# Fitting an antibody to an ABM domain-containing protein

How can an antibody grip a surface where oily and polar groups lie side by side? The site on this target, an ABM domain-containing protein from Bdelloidea, mixes aromatic and aliphatic side chains with acids, bases and amides, spread over helix, strand and loop. A binder must cover the nonpolar parts without stranding polar groups that would otherwise bond to water. All structures and binding effects described here come from computer prediction, not from experiment.

Target sequence: MSSSTVVVVAHVYCRADQMENILSVLRTLTAATRTEPGCIKYDLHQDLSDEKHLTFIEEWENEEALKLHFRTEHFKHGNEQIQAASAKPVEIFKYKKLL

Starting antibody Fv: VH: QVQLPESGPRLVKPSETLSLTCSVSGESISSDNYLWTWIRQHPGKGLEWIGNIDSSGSTNYSPSLKTRLTISIDTSKNQFYLRLNSATAADTAVYYCARVYSNDIGRGNYRFDDNVWGQGTTVTVSS VL: DIVMTQSPLSLPVTPGEPASISCRSSQSVKNEFSNTTLDWYLQKPGQSPQLLIYLVKFRASGVPDRFSGSGSGTYFTLKISRVEAEDVGVYYCMQSAHKTFTFGQGTKVEIK

Backbone model:
């Protein structure tokens, strides 16, 4: 059923002094993103071995839904704030769900 | 190691077409991750972007050169090409080919790779 | 068309001292993802350009921490906290925000 979906893993590497700020930004981003057509899953996780390493695990109906997501105002604004609060650039990977 | 040697005539007469070839070795130009790029540097001046082409043949051109410029690609030969029509003395420069990383998902930041530039070829446009 | 304007164009420096180079764009260099696509390259004598800083402030792999980038809007700065002899060359800012690429004029850094 989901073999045509796109899974995204996005890693955010927060600066130590920006954790409270970045979590606030990501909460707002998550709420808005979950309302988008084609957003199946948009969940933020914290690395148990590195509290400053946060990871989105996302699922989108297709590539087009993901492309539209990157052009939303909430993504653009969130992305600016994430860049400002990050120790290194966000890493984003796309996957085809195999199982 | 990826290498991008440039080749073509080093002397071009005014009004003729400046034609260069970039031969890519060490990797396939059919990858969707890159823009294959022409850059030039005029005597005593800085770098100027000319244009680029992806593996599908889609191009972007410098607005100042667009009306005279054709960039093309032959994936079977692992080569891409520059044609600049109606050459003038102002086109005298060192011409480089380079690889630009273009698959920066969600960020769209295009970056030149340190070790993936040609050595440069000097083209003189003169009578 | 975006114009990128660097200052100064020539920067003689004494080893161990700081150096600063500015870059101003004629318009926004934010791309469609709202990333500020302002990068810094160094072209050492006889070499191809190498990436120093990307997205305004992130150091490329292997770049010493004496290099830092900052800025916002249309004004950006590259700083070298303590210049070393190996830092000579021509520094370029570059934008890639609008499917075109524009380099600044270059700043020639040399030891005096």
């Amino acid at each position: 059923m989901s073999s045509s979906t796109v899974v995204v893993v996005a890693h955010v590497y927060c600066r130590a002094d920006q954790m409270e700020n970045i979590l606030s930004v990501l909460r707002t981003l998550t709420a808005a993103t979950r309302t988008e057509p084609g957003c199946i899953k948009y969940d933020l996780h914290q690395d148990l071995s590195d509290e400053k390493h946060l990871t989105f695990i996302e699922e989108w109906e297709n590539e087009e839904a993901l492309k539209l997501h990157f052009r939303t105002e909430h993504f653009k604004h969130g992305n600016e704030q994430i860049q400002a609060a990050s120790a290194k650039p966000v890493e984003i990977f796309k996957y085809k769900k195999l199982l | 190691q990826v290498q991008l040697p440039e080749s073509g005539p080093r002397l071009v007469k005014p009004s003729e077409t400046l034609s260069l070839t970039c031969s890519v070795s060490g990797e396939s130009i059919s990858s969707d991750n890159y823009l294959w790029t022409w850059i030039r540097q005029h005597p005593g001046k800085g770098l100027e972007w000319i244009g680029n082409i992806d593996s599908s043949g889609s191009t972007n051109y410098s607005p100042s050169l667009k009306t005279r410029l054709t960039i093309s690609i032959d994936t079977s030969k692992n080569q891409f090409y520059l044609r600049l029509n109606s050459a003038t003395a102002a086109d005298t420069a060192v011409y480089y080919c380079a690889r630009v990383y273009s698959n920066d998902i969600g960020r769209g930041n295009y970056r030149f790779d340190d070790n993936v530039w040609g050595q440069g070829t000097t083209v003189t446009v003169s009578s | 068309d975006i114009v990128m304007t660097q200052s100064p164009l020539s920067l003689p420096v004494t080893p161990g001292e700081p150096a600063s180079i500015s870059c101003r764009s004629s318009q926004s260099v934010k791309n469609e993802f709202s990333n500020t696509t302002l990068d810094w390259y160094l072209q050492k004598p006889g070499q191809s350009p190498q990436l120093l800083i990307y997205l305004v402030k992130f150091r490329a792999s292997g770049v010493p921490d004496r290099f830092s980038g900052s800025g916002s809007g249309t004004y950006f700065t590259l700083k070298i906290s303590r210049v070393e002899a190996e830092d000579v060359g021509v520094y370029y800012c570059m934008q890639s925000a609008h499917k075109t690429f524009t380099f600044g004029q270059g700043t020639k850094v040399e030891i005096k």

Binder residues carry H: for the heavy chain or L: for the light chain, and target residues have no prefix. Numbering is sequential along each chain. Each mutant is made from the best design so far and compared with it.

## 1. What does H:R107F do in CDR-H3?

The replacement is predicted to be tolerated, with no real gain, and is not kept. The arginine only grazes V90, whereas the phenylalanine lies against F70, F75 and I92. An aromatic ring suits these nonpolar neighbors, so the contacts alone do not explain the lack of benefit.

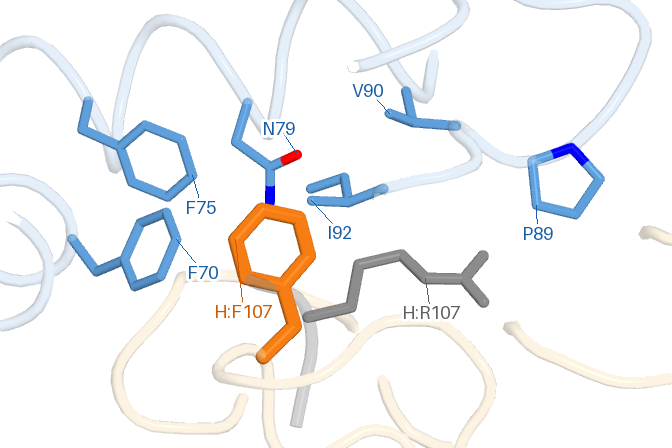
H:R107F near F70, F75, V90 and I92, with the old side chain in gray, the new one in orange and target residues in blue. These views use one predicted model apiece and draw its polar contacts as dashes; a bond that most other predictions lack is treated as absent in the text.

## 2. How does L:N35L fare in CDR-L1?

This mutant is predicted to bind much more tightly and becomes the best design so far. The asparagine hydrogen-bonds to N79, while the similarly sized leucine rests against both N79 and Q83 on the target helix. Hydrogen bonds involving the backbone also appear between H:G106 and N79, L:T36 and Q83, and L:K57 and S86.

Polar side chains have carbon stems that a leucine can cover. That packing probably seats the surrounding loops better, more than repaying the lost bond.

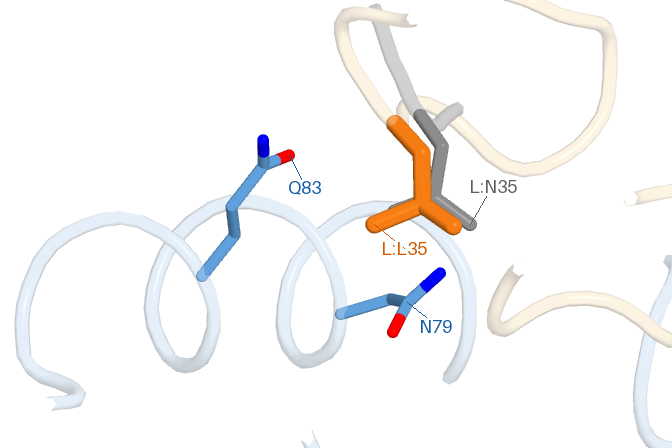
L:N35L beside N79 and Q83.

## 3. What follows from L:Y54F in the framework?

Predicted binding is about the same, so the tyrosine stays. Either ring sits against P89, and in the mutant H:R107 also reaches F75. The tyrosine hydroxyl seems to add little to this nonpolar contact.

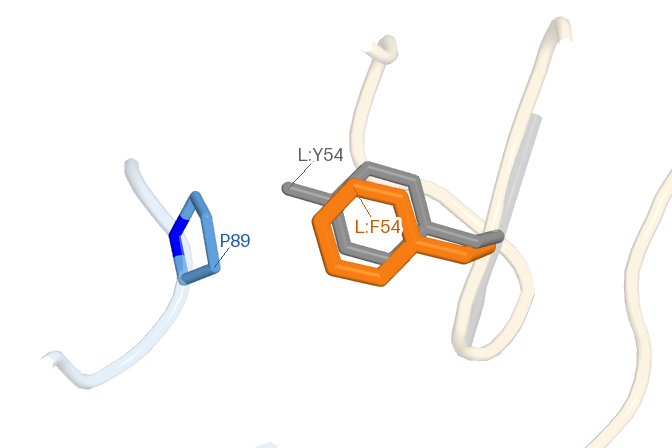
L:Y54F beside P89.

## 4. What is the effect of L:S34G in CDR-L1?

The calculation favors this replacement, and it is carried forward alongside L:N35L. The serine leans on K76, but glycine, having no side chain, only brushes K76 and E80. Next door, L:F33 gains contact with F75. The smaller, more flexible residue may let the loop settle its neighboring ring against the helix.

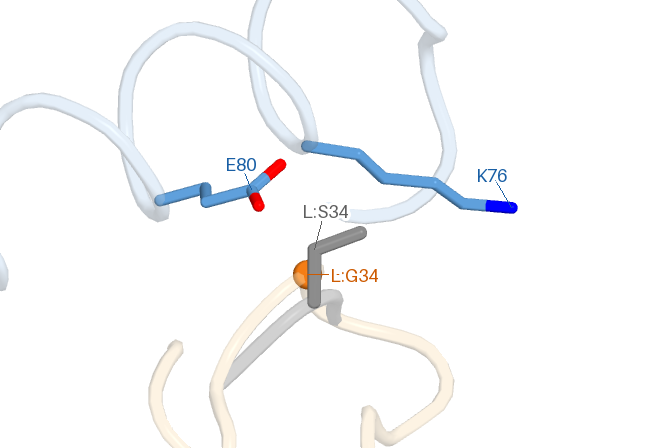
L:S34G near K76 and E80.

## 5. How does the design respond to L:E32Y in CDR-L1?

The change is predicted to be severely damaging and is dropped. The glutamate forms a salt bridge with R71, which the uncharged tyrosine cannot reproduce, and the new ring merely skims F70 and K76. H:R107 also loses a hydrogen bond to the V90 backbone. The likeliest cost is the broken charge pair, with little packing in return.

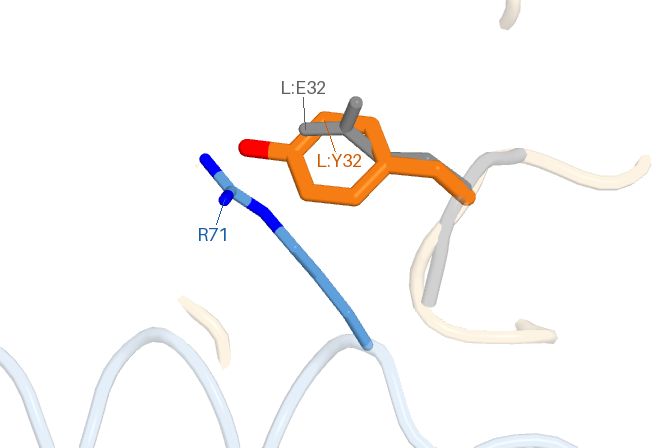
L:E32Y near R71.

## 6. What happens with L:F58K in CDR-L2?

Predicted binding falls sharply, and the phenylalanine is retained. Its ring spreads across the target loop formed by S86, A87, K88 and P89. The lysine cannot be placed reliably in the prediction, so its contacts are unknown. Losing the flat surface is a plausible cause, and a positive charge near K88 could add to the penalty.

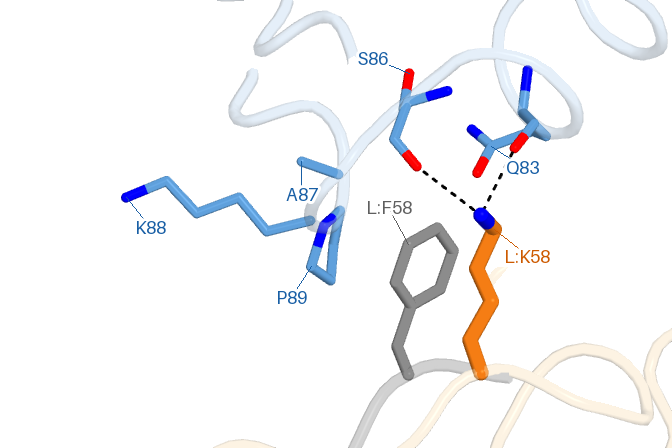
L:F58K with Q83 and the loop from S86 to P89.

## 7. And what about L:F58L?

This mutant is computed to be strongly unfavorable and is set aside. Of the loop residues that the ring covers, leucine holds only K88. Elsewhere, H:R107 trades its bond to V90 for contact with F70 and F75, while H:I105 leaves F70 and L:F33 leaves F75.

Leucine is uncharged, so repulsion cannot explain both results at this position. The shared loss is the broad aromatic face, which appears to steady the wider interface.

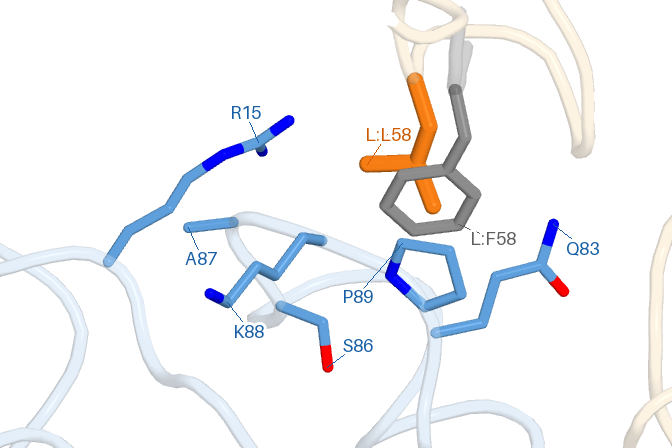
L:F58L with R15, Q83 and the loop from S86 to P89.

## 8. What does H:G108M bring to CDR-H3?

It is predicted to boost binding and joins the two light-chain replacements in the best design so far. The glycine has no lasting contact with the target, whereas methionine reaches F75. A flexible, sulfur-containing side chain fits well against an aromatic ring, and that packing apparently outweighs the accompanying loss of the bond between H:R107 and the V90 backbone.

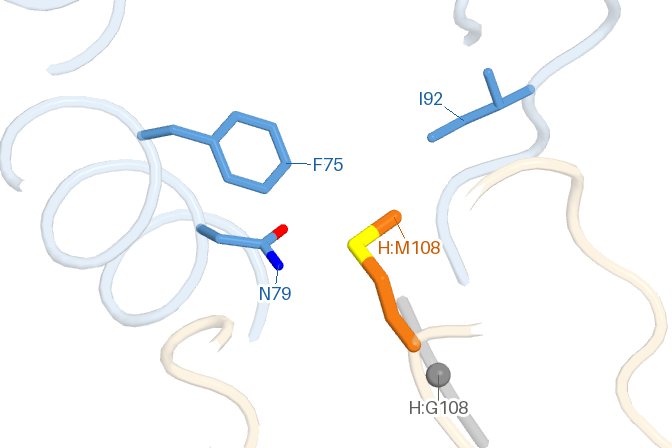
H:G108M near F75, N79 and I92.

## 9. Does H:D104E in CDR-H3 matter?

The calculation shows no clear preference, and the aspartate remains. It makes no steady contact with the target, and the longer glutamate only just reaches V90. With the charge preserved and no partner gained, little change makes chemical sense.

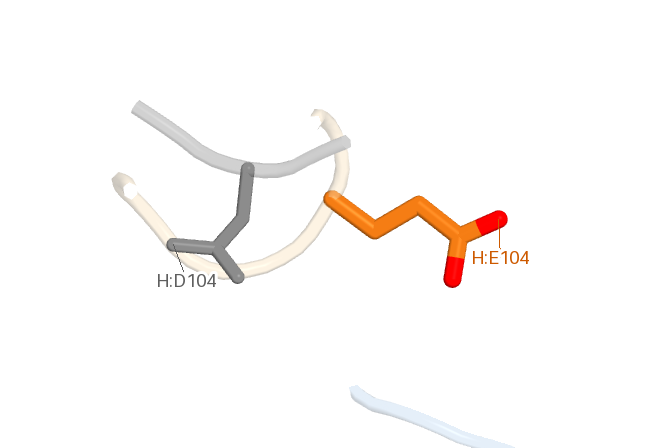
H:D104E, with no target residue close enough to be drawn.

## 10. What comes of H:S56K in CDR-H2?

This replacement is computed to be neutral and is not adopted. Neither serine nor lysine engages the target consistently, so the added length and charge probably just meet water.

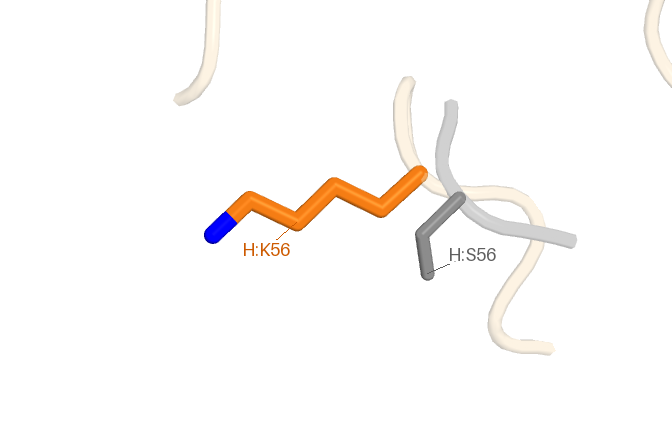
H:S56K, with no target residue near enough to appear.

## 11. How does H:I105V perform in CDR-H3?

Valine is predicted to be tolerated without improving anything, so isoleucine stays. The isoleucine touches F70 on the helix and I92 and K94 on the strand. The shorter valine keeps those strand contacts and exchanges F70 for F93. Either branched, nonpolar side chain seems adequate here.

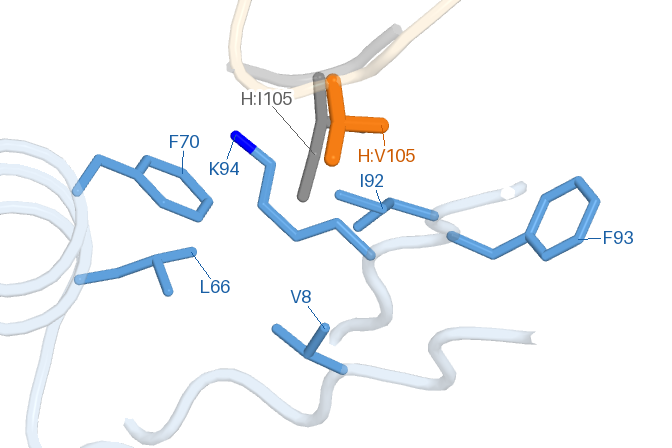
H:I105V among V8, L66, F70, I92, F93 and K94.

## 12. What is the result of L:F33W in CDR-L1?

The mutant is predicted to bind more weakly and is discarded. Phenylalanine nestles against F70 and R71, with a backbone hydrogen bond to N79. Tryptophan preserves that bond and the F70 contact but gives up R71. Its larger ring system may be unable to lie against both residues at once.

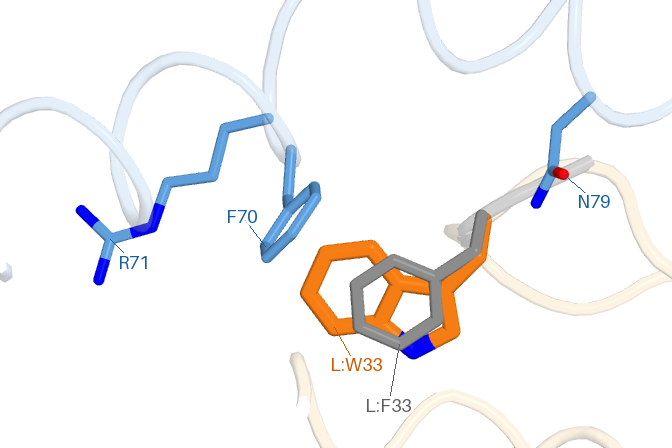
L:F33W beside F70, R71 and N79.

## 13. What does L:Y54L do in the framework?

Binding is predicted to be essentially unchanged, and the replacement is not carried forward. Leucine makes only glancing contact with P89, where tyrosine sits snugly, while L:F58 picks up Q83. Together with L:Y54F, this suggests that the position needs neither its hydroxyl nor its ring.

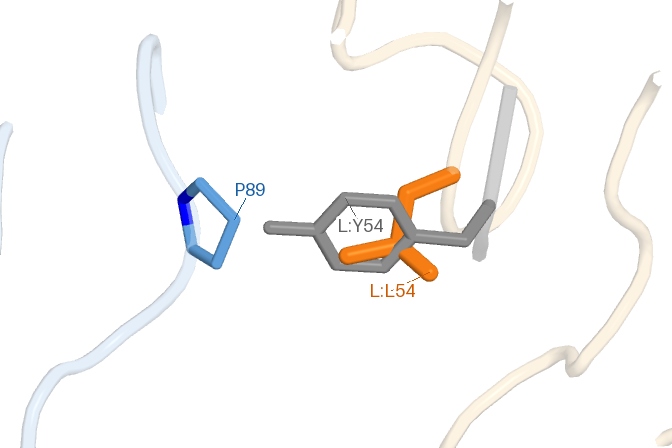
L:Y54L beside P89.

## 14. How does L:F33I turn out in CDR-L1?

It is disfavored by the calculation, so phenylalanine stays. The backbone bond to N79 survives, but isoleucine loses the packing with F70 and R71, and the neighboring L:E32 loses its salt bridge to R71. Both replacements tried here give up R71, which suggests that a phenyl ring has the shape to fit against it.

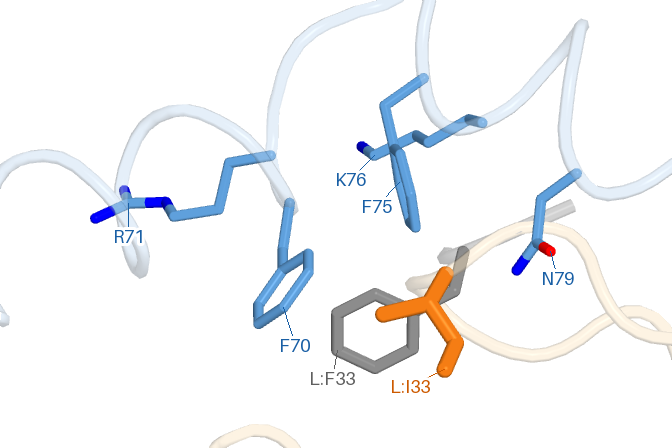
L:F33I near F70, R71, F75, K76 and N79.

## 15. What changes with L:L55Y in CDR-L2?

The replacement is predicted to be tolerated but no better, and leucine is kept. The backbone hydrogen bond to Q83 persists, and tyrosine adds contact with P89. CDR-H3 rearranges its contacts too: H:I105 and H:R107 gain backbone hydrogen bonds with K94, H:I105 shifts its packing from K94 to F75, and H:M108 leaves F75. These gains and losses may roughly cancel.

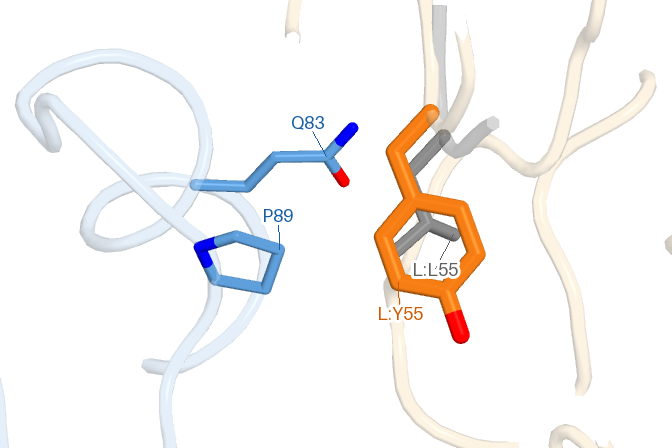
L:L55Y beside Q83 and P89.

## Which design comes out best?

The overall best carries L:N35L, L:S34G and H:G108M. It is predicted to bind much more tightly than the starting antibody, and its interface is modelled with confidence.

Final sequences: VH: QVQLPESGPRLVKPSETLSLTCSVSGESISSDNYLWTWIRQHPGKGLEWIGNIDSSGSTNYSPSLKTRLTISIDTSKNQFYLRLNSATAADTAVYYCARVYSNDIGRMNYRFDDNVWGQGTTVTVSS VL: DIVMTQSPLSLPVTPGEPASISCRSSQSVKNEFGLTTLDWYLQKPGQSPQLLIYLVKFRASGVPDRFSGSGSGTYFTLKISRVEAEDVGVYYCMQSAHKTFTFGQGTKVEIK

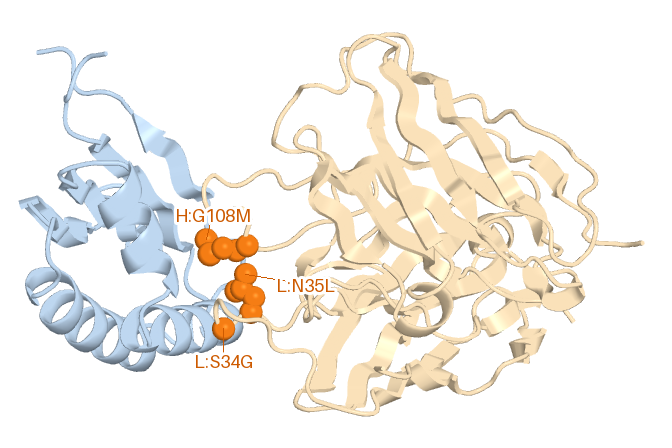
The final complex, with the target in pale blue, the binder in pale orange and side chains that differ from the start as orange spheres.

## What does this target want from a binder?

Along the target helix, the predictions favor an acid at L:32 to pair with R71, phenylalanine at L:33 against F70 and R71, glycine at L:34, and leucine at L:35 over N79 and Q83. On the target loop from S86 to P89, they favor the broad ring of L:F58. From CDR-H3, they favor methionine at H:108 against F75 and accept isoleucine or valine at H:105 against the strand. Backbone hydrogen bonds involving N79, Q83, A84 and S86 complete the modelled interface.

The predictions argue most strongly against trading the L:32 acid for tyrosine or the L:58 ring for lysine or leucine, and also against tryptophan or isoleucine at L:33. The replacements tried at L:54, L:55, H:56, H:104 and H:107 make little computed difference, even when they add contacts.